The target is a DUF4176 domain-containing protein from Collinsella, possibly just one domain of it, and the binder is a 119-residue nanobody.

Target sequence: MIAKEDWLPVGSVVMVEGALRPLMVAGVMALDGKTNRYWDYVGVPYPEGRAGSDEGYFFDKGMVERLCQLGYLDDRGYAFQVFLEANTPAFERMRGEGRDADEGE

Starting nanobody: QVQLVESGGGLVQAGGSLRLSCTASGRTSGIFFMAWFRQAPGKEREFLATVSWGDGSTYYMDSVKGRFTISRDKGKNTVYLQMDSLKPEDTAVYYCTAFAFEYVLTAYWGQGTQVTVSS

This is the structural model for those sequences.
Amino acid sequence: MIAKEDWLPVGSVVMVEGALRPLMVAGVMALDGKTNRYWDYVGVPYPEGRAGSDEGYFFDKGMVERLCQLGYLDDRGYAFQVFLEANTPAFERMRGEGRDADEGE
Amino acid sequence: QVQLVESGGGLVQAGGSLRLSCTASGRTSGIFFMAWFRQAPGKEREFLATVSWGDGSTYYMDSVKGRFTISRDKGKNTVYLQMDSLKPEDTAVYYCTAFAFEYVLTAYWGQGTQVTVSS
């Protein structure tokens, strides 16, 4: 079981609600340029990785159903995890404000 | 690709102050956060403070809160770290970091600037 509030490190492999196969976390605090939406994660299919041009699967922490493998963490990785936890409130504000403003215009 | 140029490091006596600057250039339109980290010899890299590029909000780790101030000038693509009440324990290489996002959040690191605090 993973805590919904915890950031998964890049390289983690998860099962996500609605996905047909495992996803590997490829990025965090992700921006989908097509919809101008922010998501907690962007993942790629496991095990093949990117399957086509600009394909990625955006998802939020609450959509993770199972952790298959935790990504690699060393001291630099841990420092980045501390950064992510510290900046989660700012990220949430930005995606709420920017999103509402864009849609209102 | 984002390039970062840090400046302002040096030698200072305990109790003194320094101001670090870091200017971003290249493809800077996607910068989301800018932050400062440090690493002392033989120690782990430590996150210190961040500023959100959009609204300018800040966050500080407890180790520097009240002594360090992060700020930004969006027009110059520059982040600052004002360091006051410096202690010998603050001796480290200080790294500026930009977090830019176009599709995947990407961290760009400066080469670091040495800060030495003598007792």
């Amino acid at each position: 079981m993973i805590a919904k509030e915890d950031w998964l490190p890049v390289g983690s492999v998860v099962m996500v609600e609605g996905a047909l196969r495992p996803l590997m976390v490829a990025g965090v605090m992700a921006l989908d340029g097509k919809t101008n939406r922010y998501w907690d994660y962007v993942g790629v299919p496991y095990p093949e990785g990117r399957a086509g041009s600009d394909e990625g699967y955006f998802f939020d922490k609450g959509m993770v159903e199972r952790l298959c493998q935790l990504g690699y963490l060393d001291d630099r990785g841990y420092a980045f995890q501390v950064f992510l936890e510290a900046n989660t409130p700012a990220f949430e504000r930005m995606r709420g404000e920017g999103r509402d403003a864009d849609e209102g215009e | 690709q984002v390039q970062l140029v840090e400046s302002g490091g040096g030698l200072v006596q305990a109790g003194g102050s320094l101001r670090l600057s870091c200017t971003a250039s290249g493809r800077t339109s996607g910068i989301f956060f800018m932050a400062w980290f440090r690493q002392a010899p033989g120690k782990e890299r430590e996150f210190l403070a961040t500023v959100s590029w959009g609204d300018g909000s800040t966050y500080y780790m407890d180790s520097v809160k009240g002594r360090f101030t992060i700020s930004r000038d969006k027009g110059k693509n520059t982040v600052y770290l004002q360091m006051d009440s410096l202690k010998p324990e603050d001796t480290a290489v200080y790294y500026c970091t930009a977090f830019a996002f176009e599709y995947v959040l990407t961290a760009y690191w400066g080469q670091g600037t040495q800060v030495t605090v003598s007792s």

The site spans the target's helical residues between D75 and M94, together with G27 through L31, Y38 and V42, which lie mostly in strands. Numbering is sequential along each chain, not by an antibody scheme. None of these nanobodies has been made or assayed, so every structure and binding effect is a prediction. Substitutions are always in the binder, and each step modifies the running best, initially the starting design, which cannot be placed reliably on the target.

What happens when S52K in CDR2 is combined with F101V, Y103D and V104P in CDR3? The original residues have no dependable contacts to consult. Predicted affinity falls, and the placement stays uncertain, so no single substitution can be blamed.

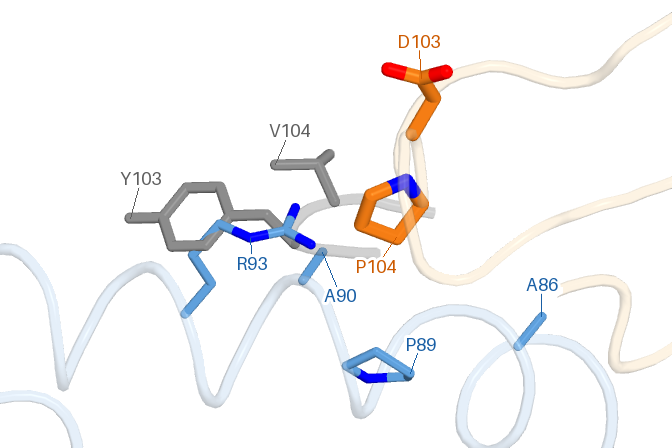
Y103D and V104P near target A86, P89, A90 and R93, with the old binder laid onto the new pose; old side chains are gray, new ones orange and target residues blue. These views use one predicted model apiece and draw its polar contacts as dashes; the description keeps to bonds found in a majority of the models.

How does the starting design respond to F33D and A35G in CDR1, D55G in CDR2 and F101L in CDR3? Again, the old contacts are unknown. The set comes out behind in the prediction. It removes two aromatic rings, but without a settled pose their part in the result is unclear.

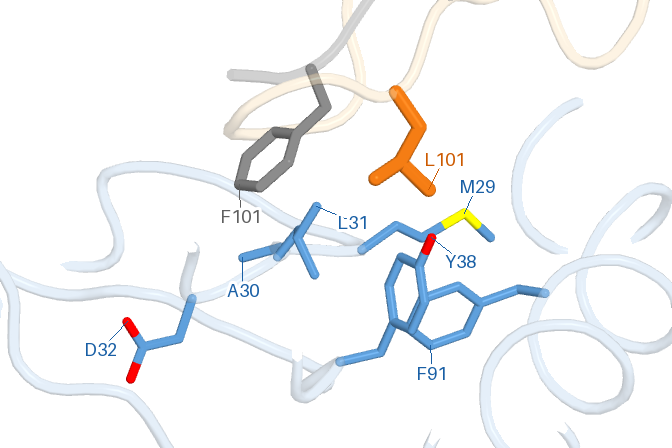
F101L with target M29, L31, Y38 and F91.

What does F33M do alone, exchanging a CDR1 ring of unknown contacts for a flexible hydrophobic chain? It is predicted to impair binding. The pose remains unresolved, leaving only a hint that the ring's shape matters.

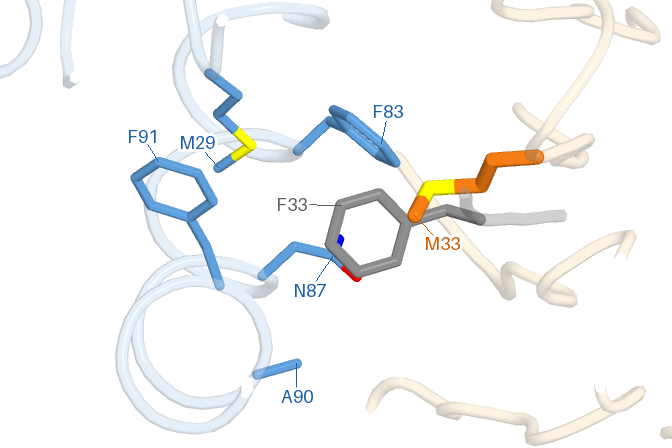
F33M with target M29, F83, N87 and A90.

What follows from L105Q, which makes an as yet unplaced CDR3 leucine polar? Predicted affinity is about level. Q105 lies against target V28 and hydrogen-bonds to its backbone, but this brings no clear advantage, and leucine stays.

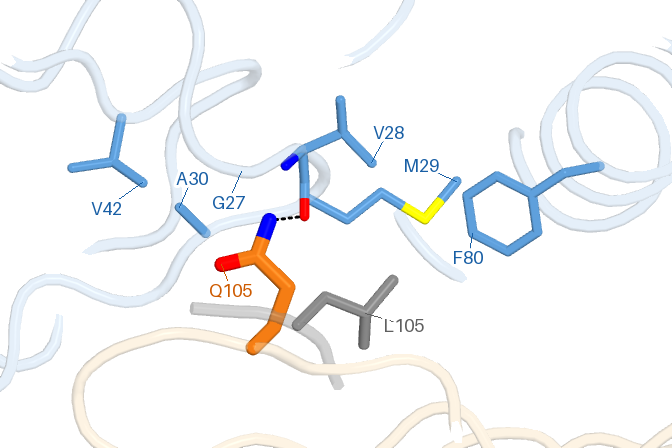
L105Q with target V28, M29, V42 and F80.

How does T50S fare, removing a methyl group from a CDR2 residue with no established partners? The prediction is essentially unchanged. S50 touches target F83 and hydrogen-bonds to N87, so the hydroxyl common to both residues may be enough here. The starting design remains the running best.

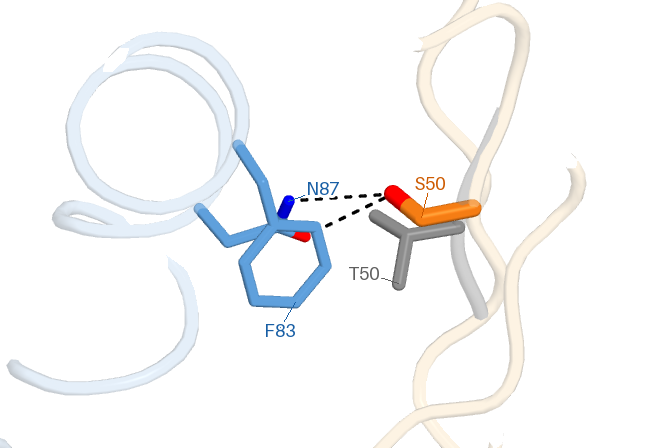
T50S with target F83 and N87.

What is the effect of F32L, which shrinks another CDR1 phenylalanine whose contacts are undetermined? It is predicted to destabilize the complex. No trustworthy pose emerges to explain why.

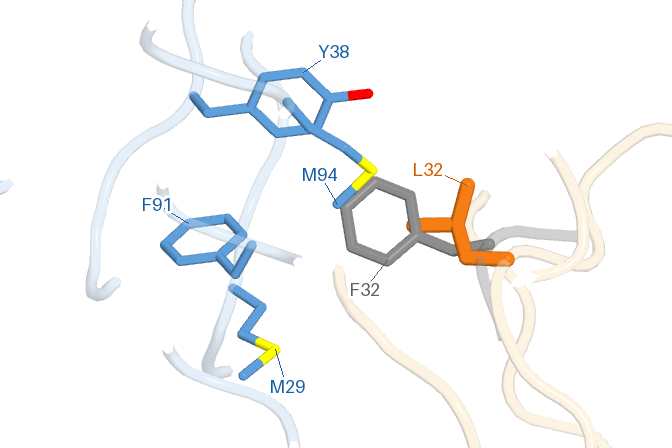
F32L with target M29, Y38, F91 and M94.

What about F101N, putting a small amide in place of a CDR3 ring with no known contacts? Predicted affinity rises sharply, and this becomes the running best. The nanobody now has a defined pose, with N101 hydrogen-bonded to the backbone of target M29. Backbone beside a strand offers polar partners, which an amide can plausibly satisfy and a phenyl ring cannot.

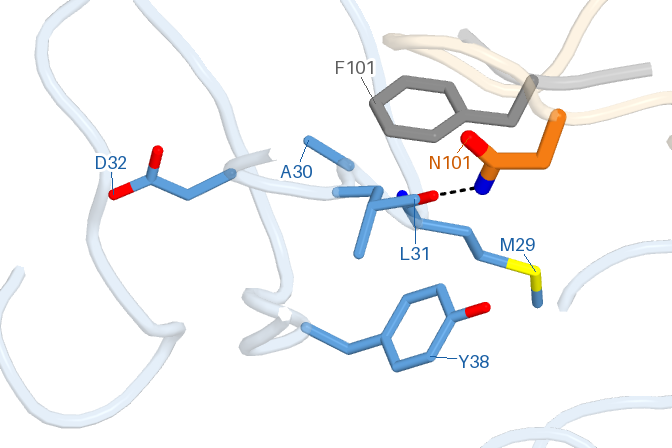
F101N with target M29, A30, L31 and Y38.

How does Y103G affect this design? Binder Y103, in CDR3, forms a backbone-to-backbone hydrogen bond with target L31 and rests on V42 and F58. The variant comes out behind in the prediction. Glycine keeps the bond and binder N101 gains contact with L31, but the ring's contacts vanish, which may be the cost in this version of the loop.

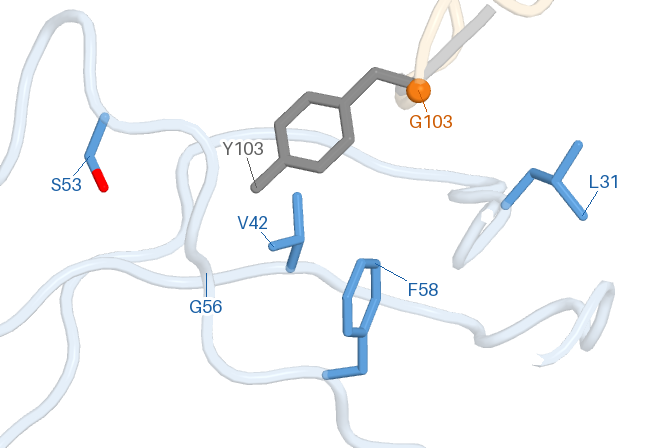
Y103G with target L31, V42 and F58.

What does N101S do to the residue that bonds to target M29? It is predicted to impair binding severely. Serine keeps that bond, yet binder F37 and R45 lose target A79, and binder F99 loses F80. The bond alone is evidently insufficient; the longer amide may hold the nanobody at a better angle.

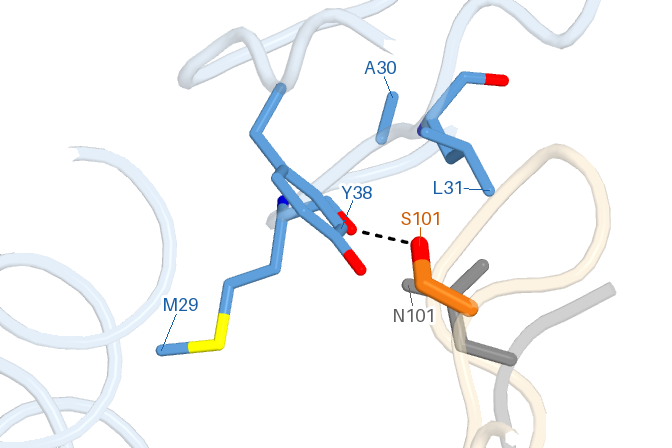
N101S with target M29, L31 and Y38.

What happens with A35I, enlarging a CDR1 alanine that sits against target F83? Predicted affinity falls steeply, and the pose becomes unreliable. There is probably too little room beside F83 for a branched side chain.

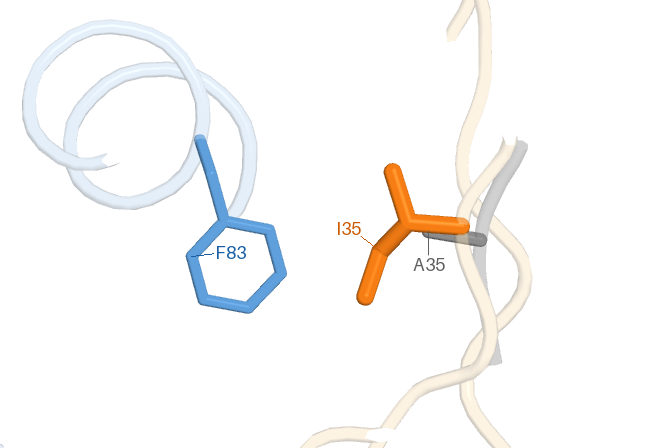
A35I with target F83.

How does Y103E fare, placing an acid where tyrosine bonds to target L31 and covers V42 and F58? It is predicted to destabilize the complex greatly. The backbone bond survives and binder N101 adds another to L31, but the ring's contacts go. Binder F37, R45 and F47 lose target F83, A79 and A86 respectively, while binder E44 approaches the like-charged target D75. A charge beside a hydrophobic patch may shift the whole fit.

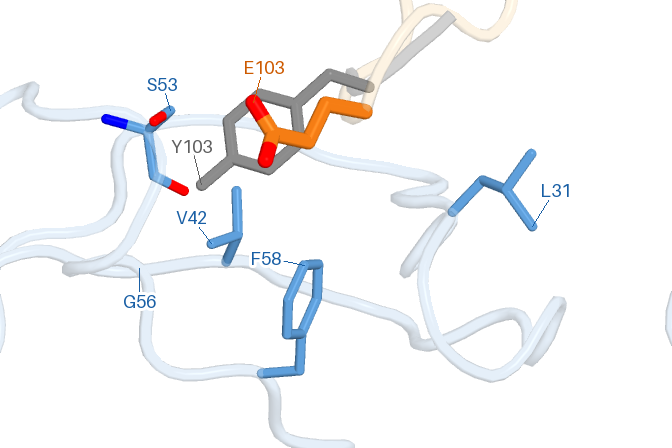
Y103E with target L31, V42 and F58.

What comes of Y59P, at a CDR2 position touching target A86? It is predicted to improve binding and joins F101N in the running best. Proline still touches A86, and binder R45 gains a backbone hydrogen bond with target D75, although binder F33 loses A90. The compact, rigid residue may let the framework seat more favorably.

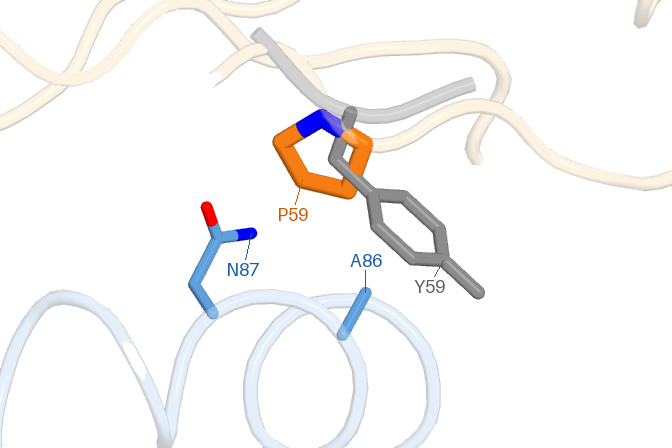
Y59P with target A86 and N87.

What does S52W do, where the CDR2 serine only grazes target A90 and M94? It comes out far behind in the prediction. Tryptophan reaches A90, F91 and M94, but binder R45 loses its bond with target D75, P59 loses A86 and Y103 loses V42. Its bulk probably levers the rest of the binder out of position.

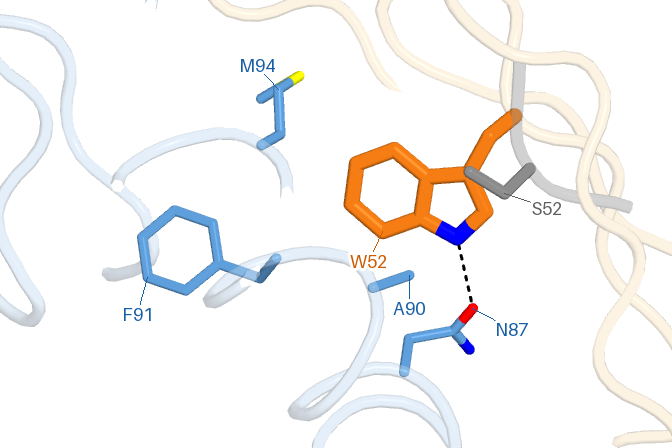
S52W with target A90, F91 and M94.

How do F32L, S57T, N101Q and Y103G act together? Binder F32 touches target Y38 and M94, and S57, in CDR2, brushes A90 and R93. Binder N101 bonds to the M29 backbone, while Y103 bonds to L31 and covers V42 and F58. The combination is predicted to stabilize the complex, and all four enter the running best.

Binder L32 retains only M94, T57 hydrogen-bonds to R93, and F33 regains A90. Binder Q101 keeps the M29 bond and reaches L31 and Y38, while G103 retains just its backbone bond. F32L and Y103G each lowered predicted affinity alone in earlier designs, so context seems to matter, but this step cannot divide the credit.

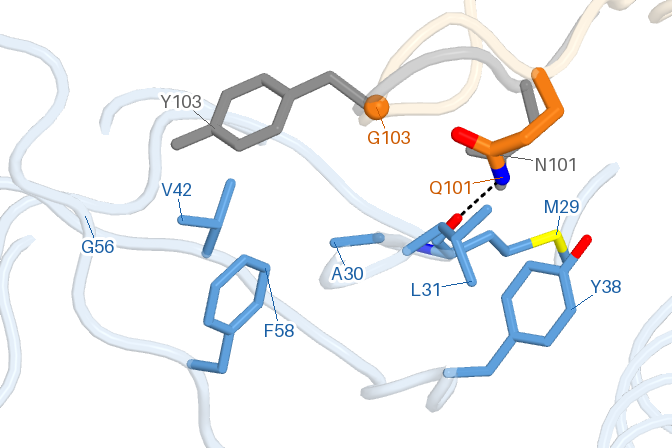
Y103G and N101Q with target M29, L31, Y38, V42 and F58.

What results from D55Q, F99M, Q101M and L105Y together? Binder D55 forms a salt bridge with target R93, and F99, in CDR3, lies on F80 and F83. Binder Q101 bonds to M29 and touches L31 and Y38, while L105 pairs backbones with V28 and nestles against V28, M29 and F80. Predicted affinity drops heavily, and the pose can no longer be trusted. The lost charge, ring or amide, or the added bulk at 105, could each contribute.

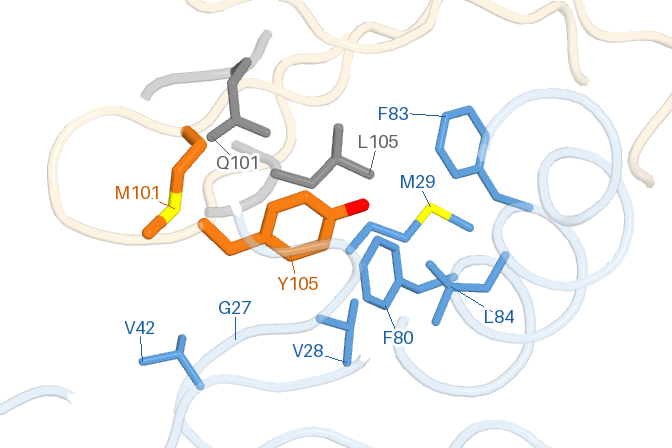
L105Y and Q101M with target V28, M29, F80 and F83.

What does G103Y do now, where glycine contributes only its backbone bond to target L31? It is predicted to impair binding. Tyrosine keeps the bond and recovers V42 and F58, so the contacts do not explain the result. Glycine is preferred in this design, reversing the earlier order, perhaps because its flexibility suits a loop carrying Q101.

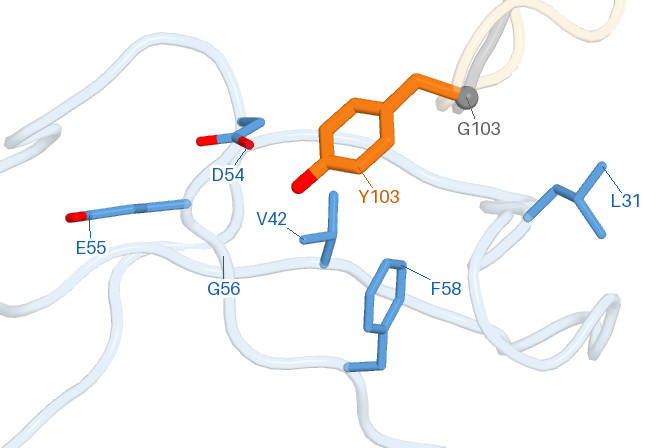
G103Y with target L31, V42 and F58.

How does F33S fare, given that binder F33 spans target M29, F83, N87, A90 and M94? The variant finishes far behind in the prediction. Serine merely skims F83 and N87, binder R45 loses target D75 and A79, and binder F47 loses F83. New contacts from binder A107 to F80 and W109 to A79 do not compensate. The ring likely fills a largely hydrophobic hollow that serine leaves empty.

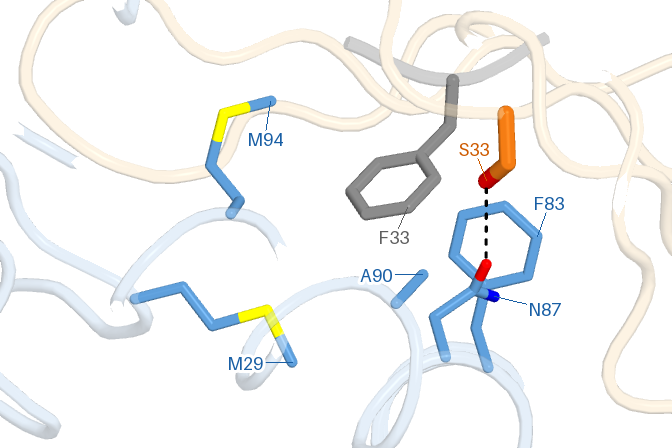
F33S with target M29, F83, N87, A90 and M94.

What is the effect of F99L, where the binder's ring meets target F80 and F83? It is predicted to destabilize the complex substantially. Leucine touches both, but binder F33 loses target A90, Q39 its hydrogen bond to D75, and R45 its contact with A79, while binder E44 nears the negative D75. A flat ring probably fits this aromatic pair in a way that keeps distant contacts aligned.

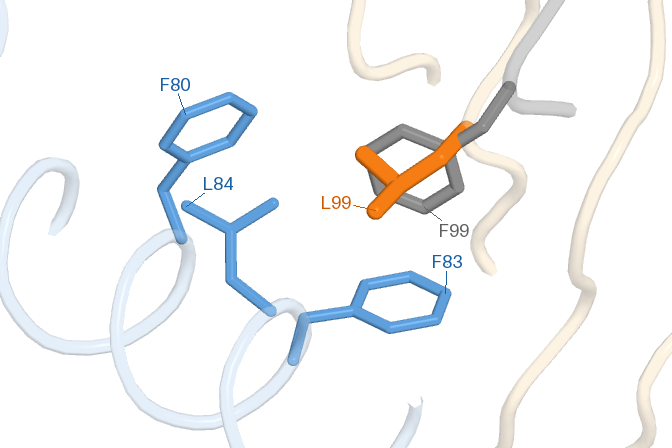
F99L with target F80, F83 and L84.

What about F33Y, adding a hydroxyl to the ring that contacts target M29, F83, N87, A90 and M94? Predicted affinity falls a long way. Tyrosine retains the first three but loses A90 and M94, suggesting that the hollow does not accommodate a polar tip. With methionine and serine also behind in their predictions, both shape and hydrophobicity appear to count.

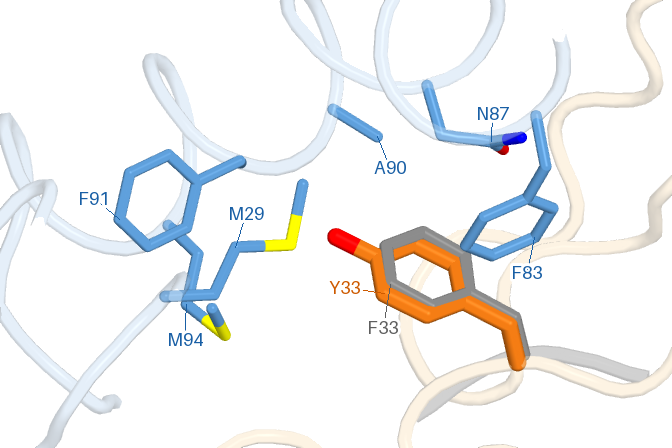
F33Y with target M29, F83, N87, A90 and M94.

The best design overall carries F32L, S57T, Y59P, F101Q and Y103G. It has a confidently modelled interface and comes out far ahead of the start in the prediction.

Final nanobody: QVQLVESGGGLVQAGGSLRLSCTASGRTSGILFMAWFRQAPGKEREFLATVSWGDGTTPYMDSVKGRFTISRDKGKNTVYLQMDSLKPEDTAVYYCTAFAQEGVLTAYWGQGTQVTVSS

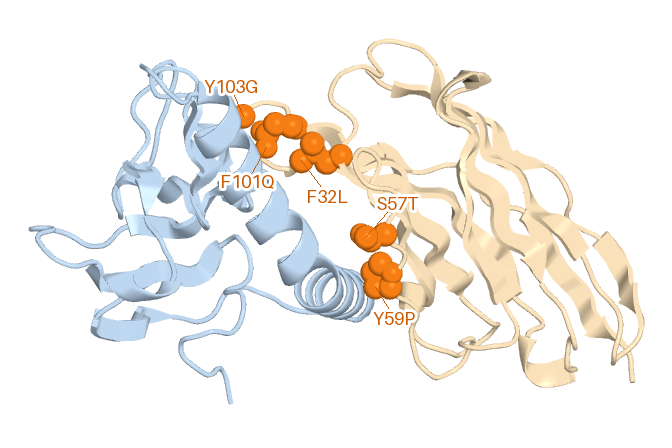
The whole final complex, with the target pale blue, the binder pale orange and side chains that differ from the start as orange spheres.

The predictions favor a close hydrophobic fit around target F80 and F83, with phenylalanine at binder positions 33 and 99 and a small alanine at 35. Binder F37, F47 and P59 extend that surface across target A79, V82, F83 and A86. Along the target's V28 to L31 stretch, they favor an amide at binder 101 to bond with M29, flanked in the model by backbone pairing from 103 and 105. The preference for glycine or tyrosine at 103 depends on the rest of the design.

Polar contacts complete the modelled interface: binder D55 and T57 meet target R93, T50 meets N87, and Q39 and R45 meet D75, though their individual worth is not established. The predictions argue against bulk at binder 35 or 52, an acid at 103, serine at 101, and smaller or more polar replacements for the rings at 33 and 99. They also disfavor local gains in contact that come at the expense of the fit elsewhere.